Designing a minibinder for a bacterial nucleotidyl transferase domain

A tryptophan on one of the target's helices marks this site, with aliphatic side chains and arginines nearby and acidic residues on the adjoining strands. The target is a bacterial polymerase nucleotidyl transferase domain-containing protein, and the binder is a helical, 65-residue minibinder. All structures and binding effects described here are computed, not measured.

Target sequence: MVNRTIPKRIKIQAQSYARYLQDDGLPIEKVFVFGSYAKGTSHKWSDIDVCIISKTFRGKRDPLVFLWRKKRREDTEAMIEPVGFHPKNFVNEDPLVWEIKQNGIELPL

Starting binder: MSYDELIKALKKLIEEFKDSDDDDELIKKAMKIVKKFIKENIGGNPYENYKIYRKALKLIFDALQ

Co-folded model of the target and the binder:
């Protein structure tokens, strides 16, 4: 058994952010938690690194600015730090994508 | 431009917008500075680009609170 579980409250907070985005009209294909929580190296004040895969993240749109602008006060208080990719850009040639695929944990929506 | 100079430039821009309601213009100008820095110094490495963008966004959105 791989010992890479995320605390329930962190999973809930990440899912709450993702579901809020869906309710606001963003089609989401996949959601991952990555970074320290996914690697088991987190502490009390660690960021919640969340990756959002959406077909709306095409080349002209900056996914980071879009996602950060959509953070609610509660997402900021939870330390949500989002990143986004179009599915076609979610490829191993991108070192951040490689990190997420290796160490990230996909969350159900 | 060095990374420290980039951070200093972003903080100066934020101060210039302290009394402005035009958050979109602040974000637009900040990201233009960041993209120029990346093009001149890093050359579009995706991982390094992500780290620079993330730091810039954190600075900007913390200031917009």
């Amino acid at each position: 058994m791989v010992n890479r579980t995320i605390p329930k409250r962190i999973k809930i907070q990440a899912q709450s952010y993702a579901r809020y985005l869906q309710d606001d009209g963003l089609p989401i294909e996949k959601v991952f938690v990555f970074g320290s929580y996914a690697k088991g190296t987190s502490h009390k004040w660690s960021d919640i690194d969340v990756c959002i895969i959406s077909k709306t993240f095409r080349g002209k749109r900056d996914p980071l600015v879009f996602l950060w602008r959509k953070k609610r006060r509660e997402d900021t208080e939870a330390m949500i730090e989002p990143v986004g990719f179009h599915p076609k850009n979610f490829v191993n040639e991108d070192p951040l994508v490689w990190e997420i695929k290796q160490n990230g944990i996909e969350l159900p929506l | 431009m060095s990374y420290d100079e980039l951070i200093k430039a972003l903080k100066k821009l934020i101060e210039e917008f302290k009394d402005s309601d035009d958050d979109d213009e602040l974000i637009k100008k900040a990201m233009k500075i960041v993209k120029k820095f990346i093009k001149e110094n890093i050359g579009g490495n995706p991982y390094e680009n992500y780290k620079i963008y993330r730091k810039a966004l954190k600075l900007i959105f913390d200031a917009l609170q």

The binder initially faces the site mainly with its third helix, laying L57, K58 and F61 against the tryptophan, target W68. Mutations always refer to the binder, and each variant is built on the current lead, the best design so far.

1. I27K replaces a second-helix isoleucine that grazes target V65 and R69. Introduced into the starting design, it produces a predicted loss in binding. No reliable pose emerges, but a positive charge beside target R69 is plausibly unwelcome. The starting design remains the lead.

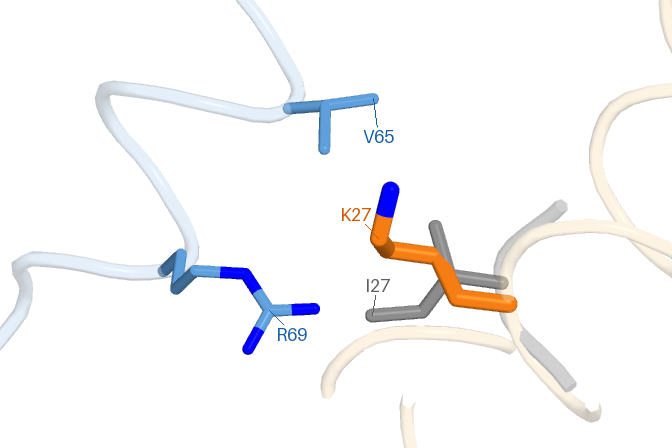
I27K laid onto the earlier pose near target V65 and R69, with the old side chain gray, the new one orange and target residues blue. In every panel, a dashed line is a polar contact in that particular model; the text goes by what most predictions agree on, which may be fewer bonds.

2. D24Q+R54N+L57H+F61I alters salt bridges from D24 to target R69 and from R54 to target D47, D49 and E81, plus the contacts of L57 with target L64, V65 and W68 and of F61 with target W68 and R69. If these mutations are made, the binder is predicted to bind worse. Its placement is uncertain. Lost charge pairs could be responsible, though no mutation is isolated. The lead stands.

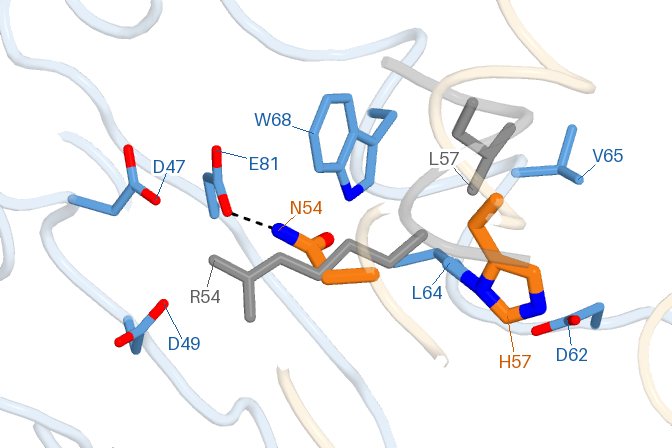
R54N and L57H among target D47, D49, L64, V65, W68 and E81.

3. P46K+F61I changes a proline resting on target P95 and the phenylalanine against target W68 and R69. In the predictions, this variant performs better than the current lead and replaces it. K46 forms a salt bridge with target D94, while I61 keeps the contact with target W68. Elsewhere, binder I27 settles against target R69, and binder Q65 hydrogen-bonds with target K71 and R73. The new charge pair may help, but the credit cannot be divided.

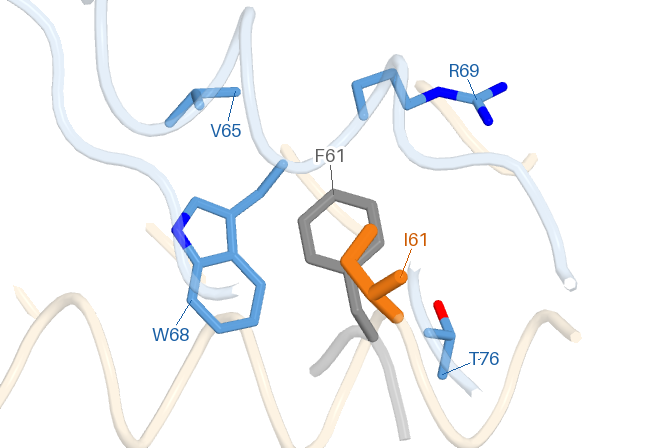
F61I beside target V65, W68, R69 and T76.

4. D23F+I27V+Y53W+L57F involves D23 and I27, both next to target R69, Y53 on target L64, and L57 on target L64, V65 and W68. The likely effect is that binding gets much weaker. The complex cannot be modelled reliably; larger rings at 53 and 57 may crowd the target helix. The lead is unchanged.

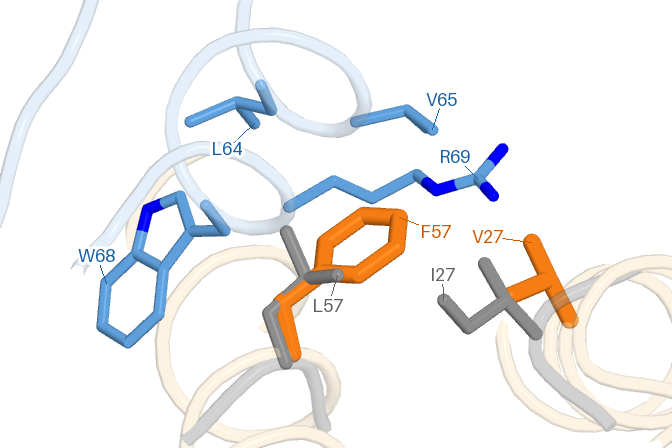
L57F and I27V near target L64, V65, W68 and R69.

5. K58R exchanges a lysine that lies along target W68 and pairs with target E81. One would expect this variant to bind about as tightly as the current lead. Arginine keeps both interactions and also reaches target D47, yet the added salt bridge brings no evident benefit. The mutation is not kept.

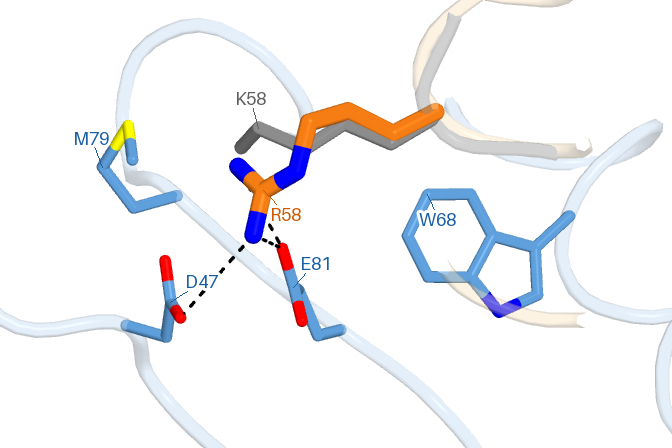
K58R with target D47, W68 and E81.

6. Y50D replaces a tyrosine that contacts target F85 and L96 in the current lead. I'd call it a heavy loser for predicted binding. There is no dependable pose, but a short carboxylate probably covers this hydrophobic patch poorly and is costly to strip of water. Tyrosine stays.

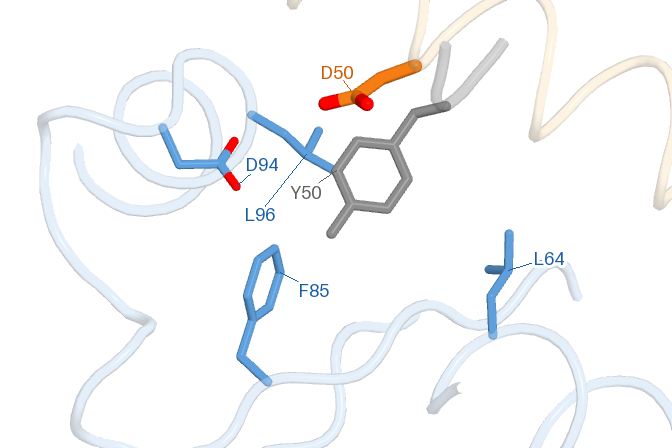
Y50D near target L64, F85, D94 and L96.

7. Y50L changes the same tyrosine on target F85 and L96. Introduced into the current lead, it produces a gain in computed binding and is carried forward. Leucine nestles against target L64 and V83 instead, and binder R54 gains a hydrogen bond to the backbone of target E81. A compact nonpolar side chain seems to fit this patch more comfortably than the ring.

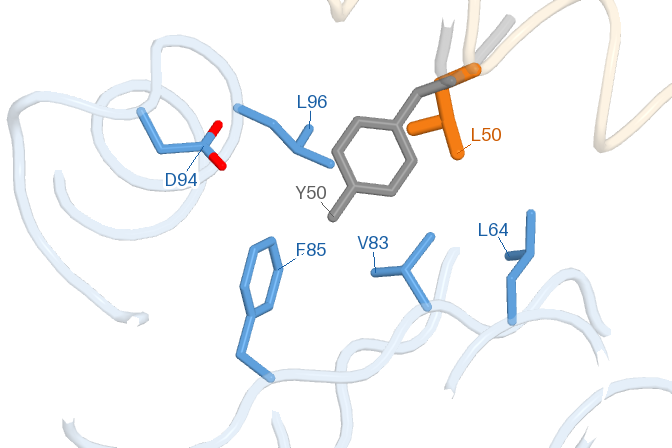
Y50L among target L64, V83, F85 and L96.

8. D24E+L64Y lengthens the aspartate paired with target R69 and changes the binder's own L64, which has no lasting target contact. If both are made, the binder is expected to bind far worse. No trustworthy pose explains why. The longer acid might misalign the salt bridge, or the tyrosine might disturb the binder's fold. Neither is kept.

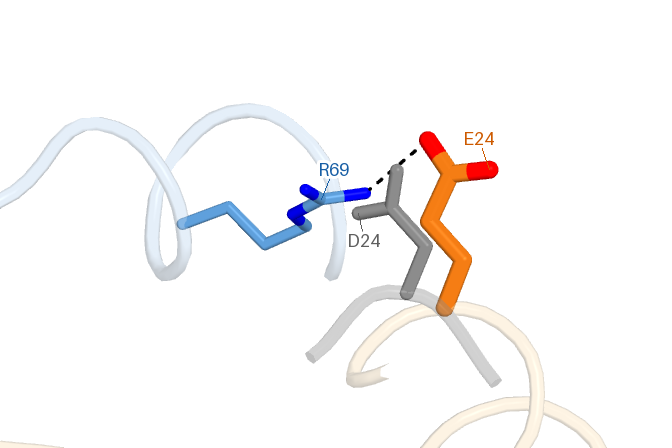
D24E beside target R69.

9. R54K exchanges an arginine that pairs with target D49 and E81, hydrogen-bonds to the latter's backbone and leans on target L64, W68 and E81. The variant is predicted to perform better than the current lead and takes its place. Lysine retains the salt bridges and the contact with target W68 while giving up the rest. Fewer contacts leave the gain unexplained, although the slimmer charged tip may fit more easily.

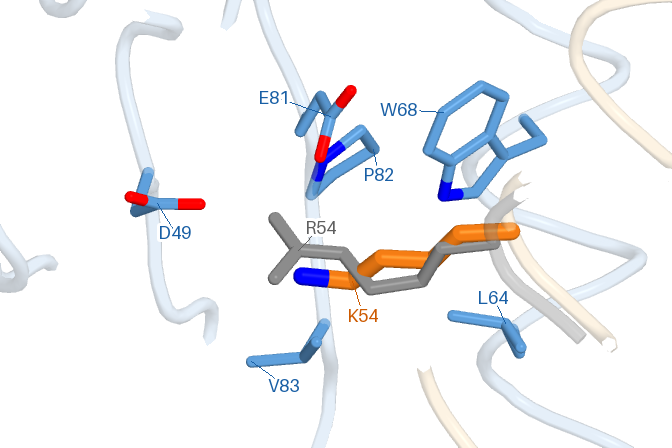
R54K with target D49, L64, W68 and E81.

10. K58R returns in a background where the lysine only brushes target W68. The likely effect is that binding gets neither stronger nor weaker. Arginine forms a salt bridge with target E81, perhaps adding little because binder K54 already engages that acid. The lead keeps its lysine.

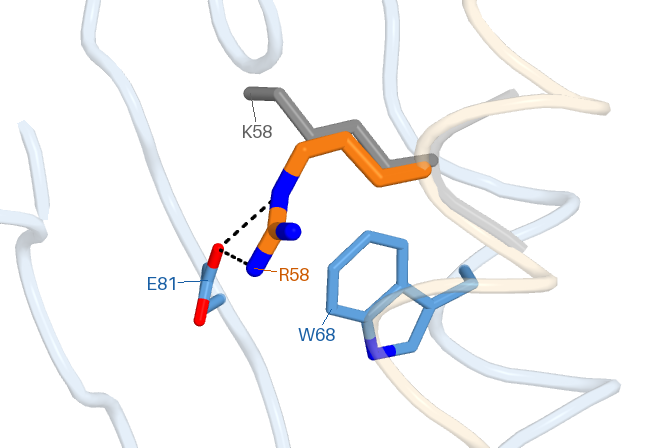
K58R beside target W68 and E81.

11. L57M replaces the leucine seated against target L64, V65 and W68. One would expect binding about as tight as the current lead's. Methionine holds on to target V65 and W68 but leaves target L64. Its similar size and nonpolar character probably make it an adequate substitute. Leucine is retained.

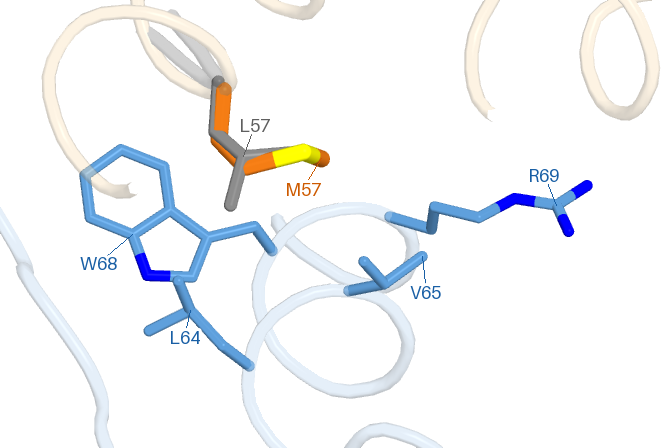
L57M near target L64, V65, W68 and R69.

12. L50E changes the leucine on target L64 and V83. I'd call it a loser for predicted binding, by a wide margin. The glutamate lies near the like charge of target D94, and binder K54 loses its salt bridge to target D49. Together with Y50D, this suggests that an acid here both sacrifices hydrophobic contact and meets repulsion. The lead stands.

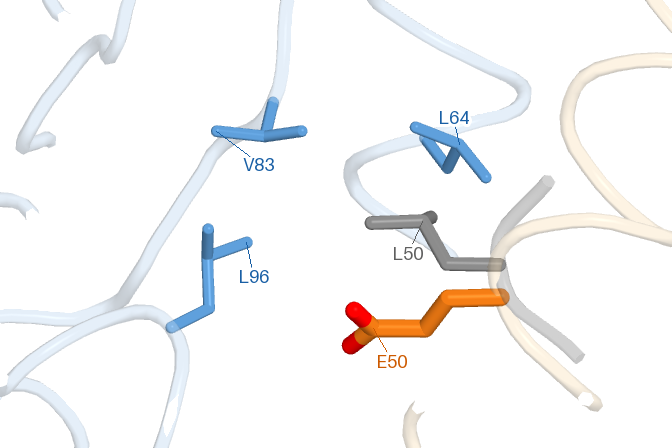
L50E near target L64, V83 and L96.

13. K46G+L50F+L57M+I61E alters the salt bridge from K46 to target D94, along with L50 on target L64 and V83, L57 on target L64, V65 and W68, and I61 on target W68. Introduced into the current lead, the set produces a large predicted loss and is dropped. The binder shifts: F50 spreads across target F34, V83, L96 and their neighbours, while E61 pairs with target K71 but approaches the negative target E81. New salt bridges appear, yet those from binder 46 to target D94 and binder 54 to target E81 vanish, as do binder Q65's hydrogen bonds with target K71 and R73. The new contacts apparently fail to compensate.

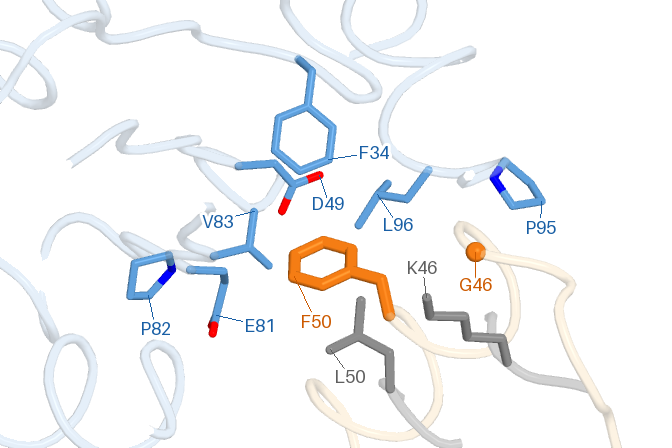
L50F and K46G near target F34, D49, E81, V83, P95 and L96.

14. D23R reverses the charge of a residue at the fringe of target R69. If it is made, the binder is predicted to bind worse. Arginine remains just as marginal a contact, and binder Q65 trades its hydrogen bond to target T76 for one to the backbone of target R73. As with I27K, repulsion from target R69 is a plausible cause. Aspartate stays.

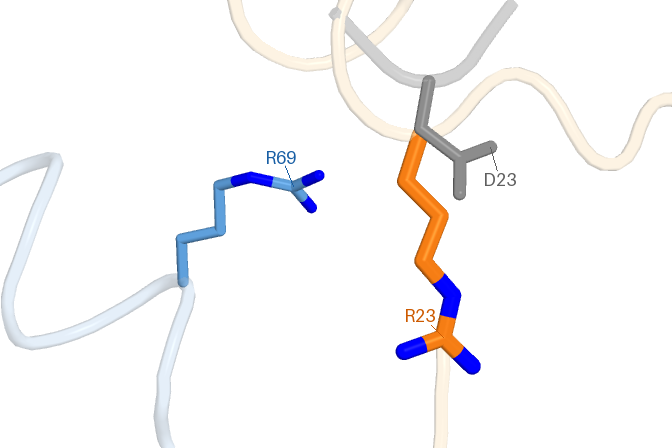
D23R beside target R69.

15. K54F+I61Y replaces the lysine paired with target D49 and E81 and the isoleucine, both of which touch target W68. In the predictions, the variant performs far worse than the current lead and is set aside. Its pose is unresolved. Phenylalanine cannot form salt bridges, which is a likely cost, but the tyrosine may contribute too.

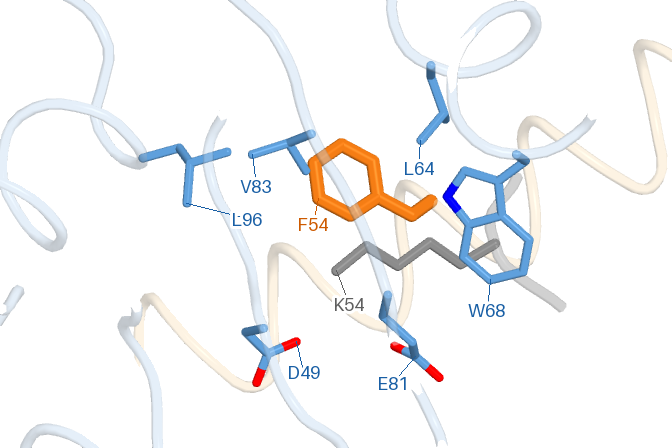
K54F among target D49, L64, W68 and E81.

16. K18R+I27V+Y53K+K58R changes a loop lysine without steady target contact, I27 on target R69, Y53 on target L64, and K58 at the edge of target W68. The likely effect is that binding gets stronger, and all four are kept. K53 still lies along target L64 and adds a salt bridge to target D62, R58 pairs with target E81, and V27 keeps touching target R69, now joined by binder I61. R18 stays uninvolved. Since K58R alone was neutral, Y53K is an attractive explanation, though it is never tested separately.

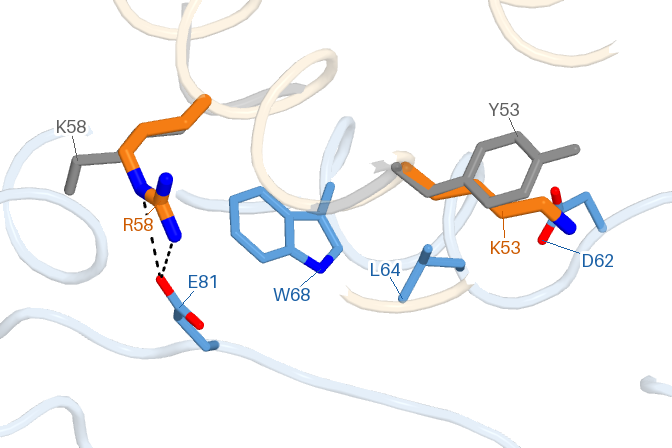
K58R and Y53K with target D62, L64, W68 and E81.

This last variant is the best overall, with a confidently modelled interface and far better predicted binding than the start. It carries K18R+I27V+P46K+Y50L+Y53K+R54K+K58R+F61I.

Final binder: MSYDELIKALKKLIEEFRDSDDDDELVKKAMKIVKKFIKENIGGNKYENLKIKKKALRLIIDALQ

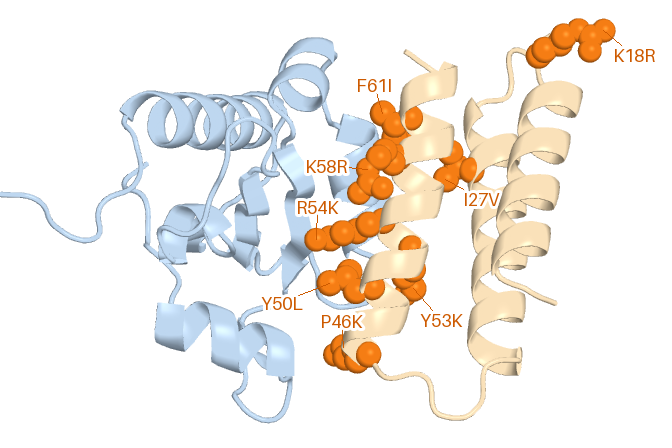
The final complex, with the target pale blue, the binder pale orange and side chains that differ from the start as orange spheres.

For this target, the predictions favor an aliphatic centre bordered by complementary charges. The centre has leucine at binder 50 for target L64 and V83, leucine or methionine at 57 for target V65 and W68, and isoleucine at 61 for target W68 and R69. Binder V27 and M31 extend it onto target R69 and V65.

Around it, they favor lysine over arginine at binder 54, facing target D49 and E81. Lysines at 46 and 53 meet target D94 and D62, though their support comes from combined mutations, and either lysine or arginine serves at 58. Binder D24 pairs with target R69, and binder Q65 hydrogen-bonds with target K71, R73 and T76.

The predictions argue most clearly against acids at binder 50 and positive charges at 23 or 27. Removing the charge at 54 or adding bulky rings along the third helix also looks risky, although those mutations appear only alongside others.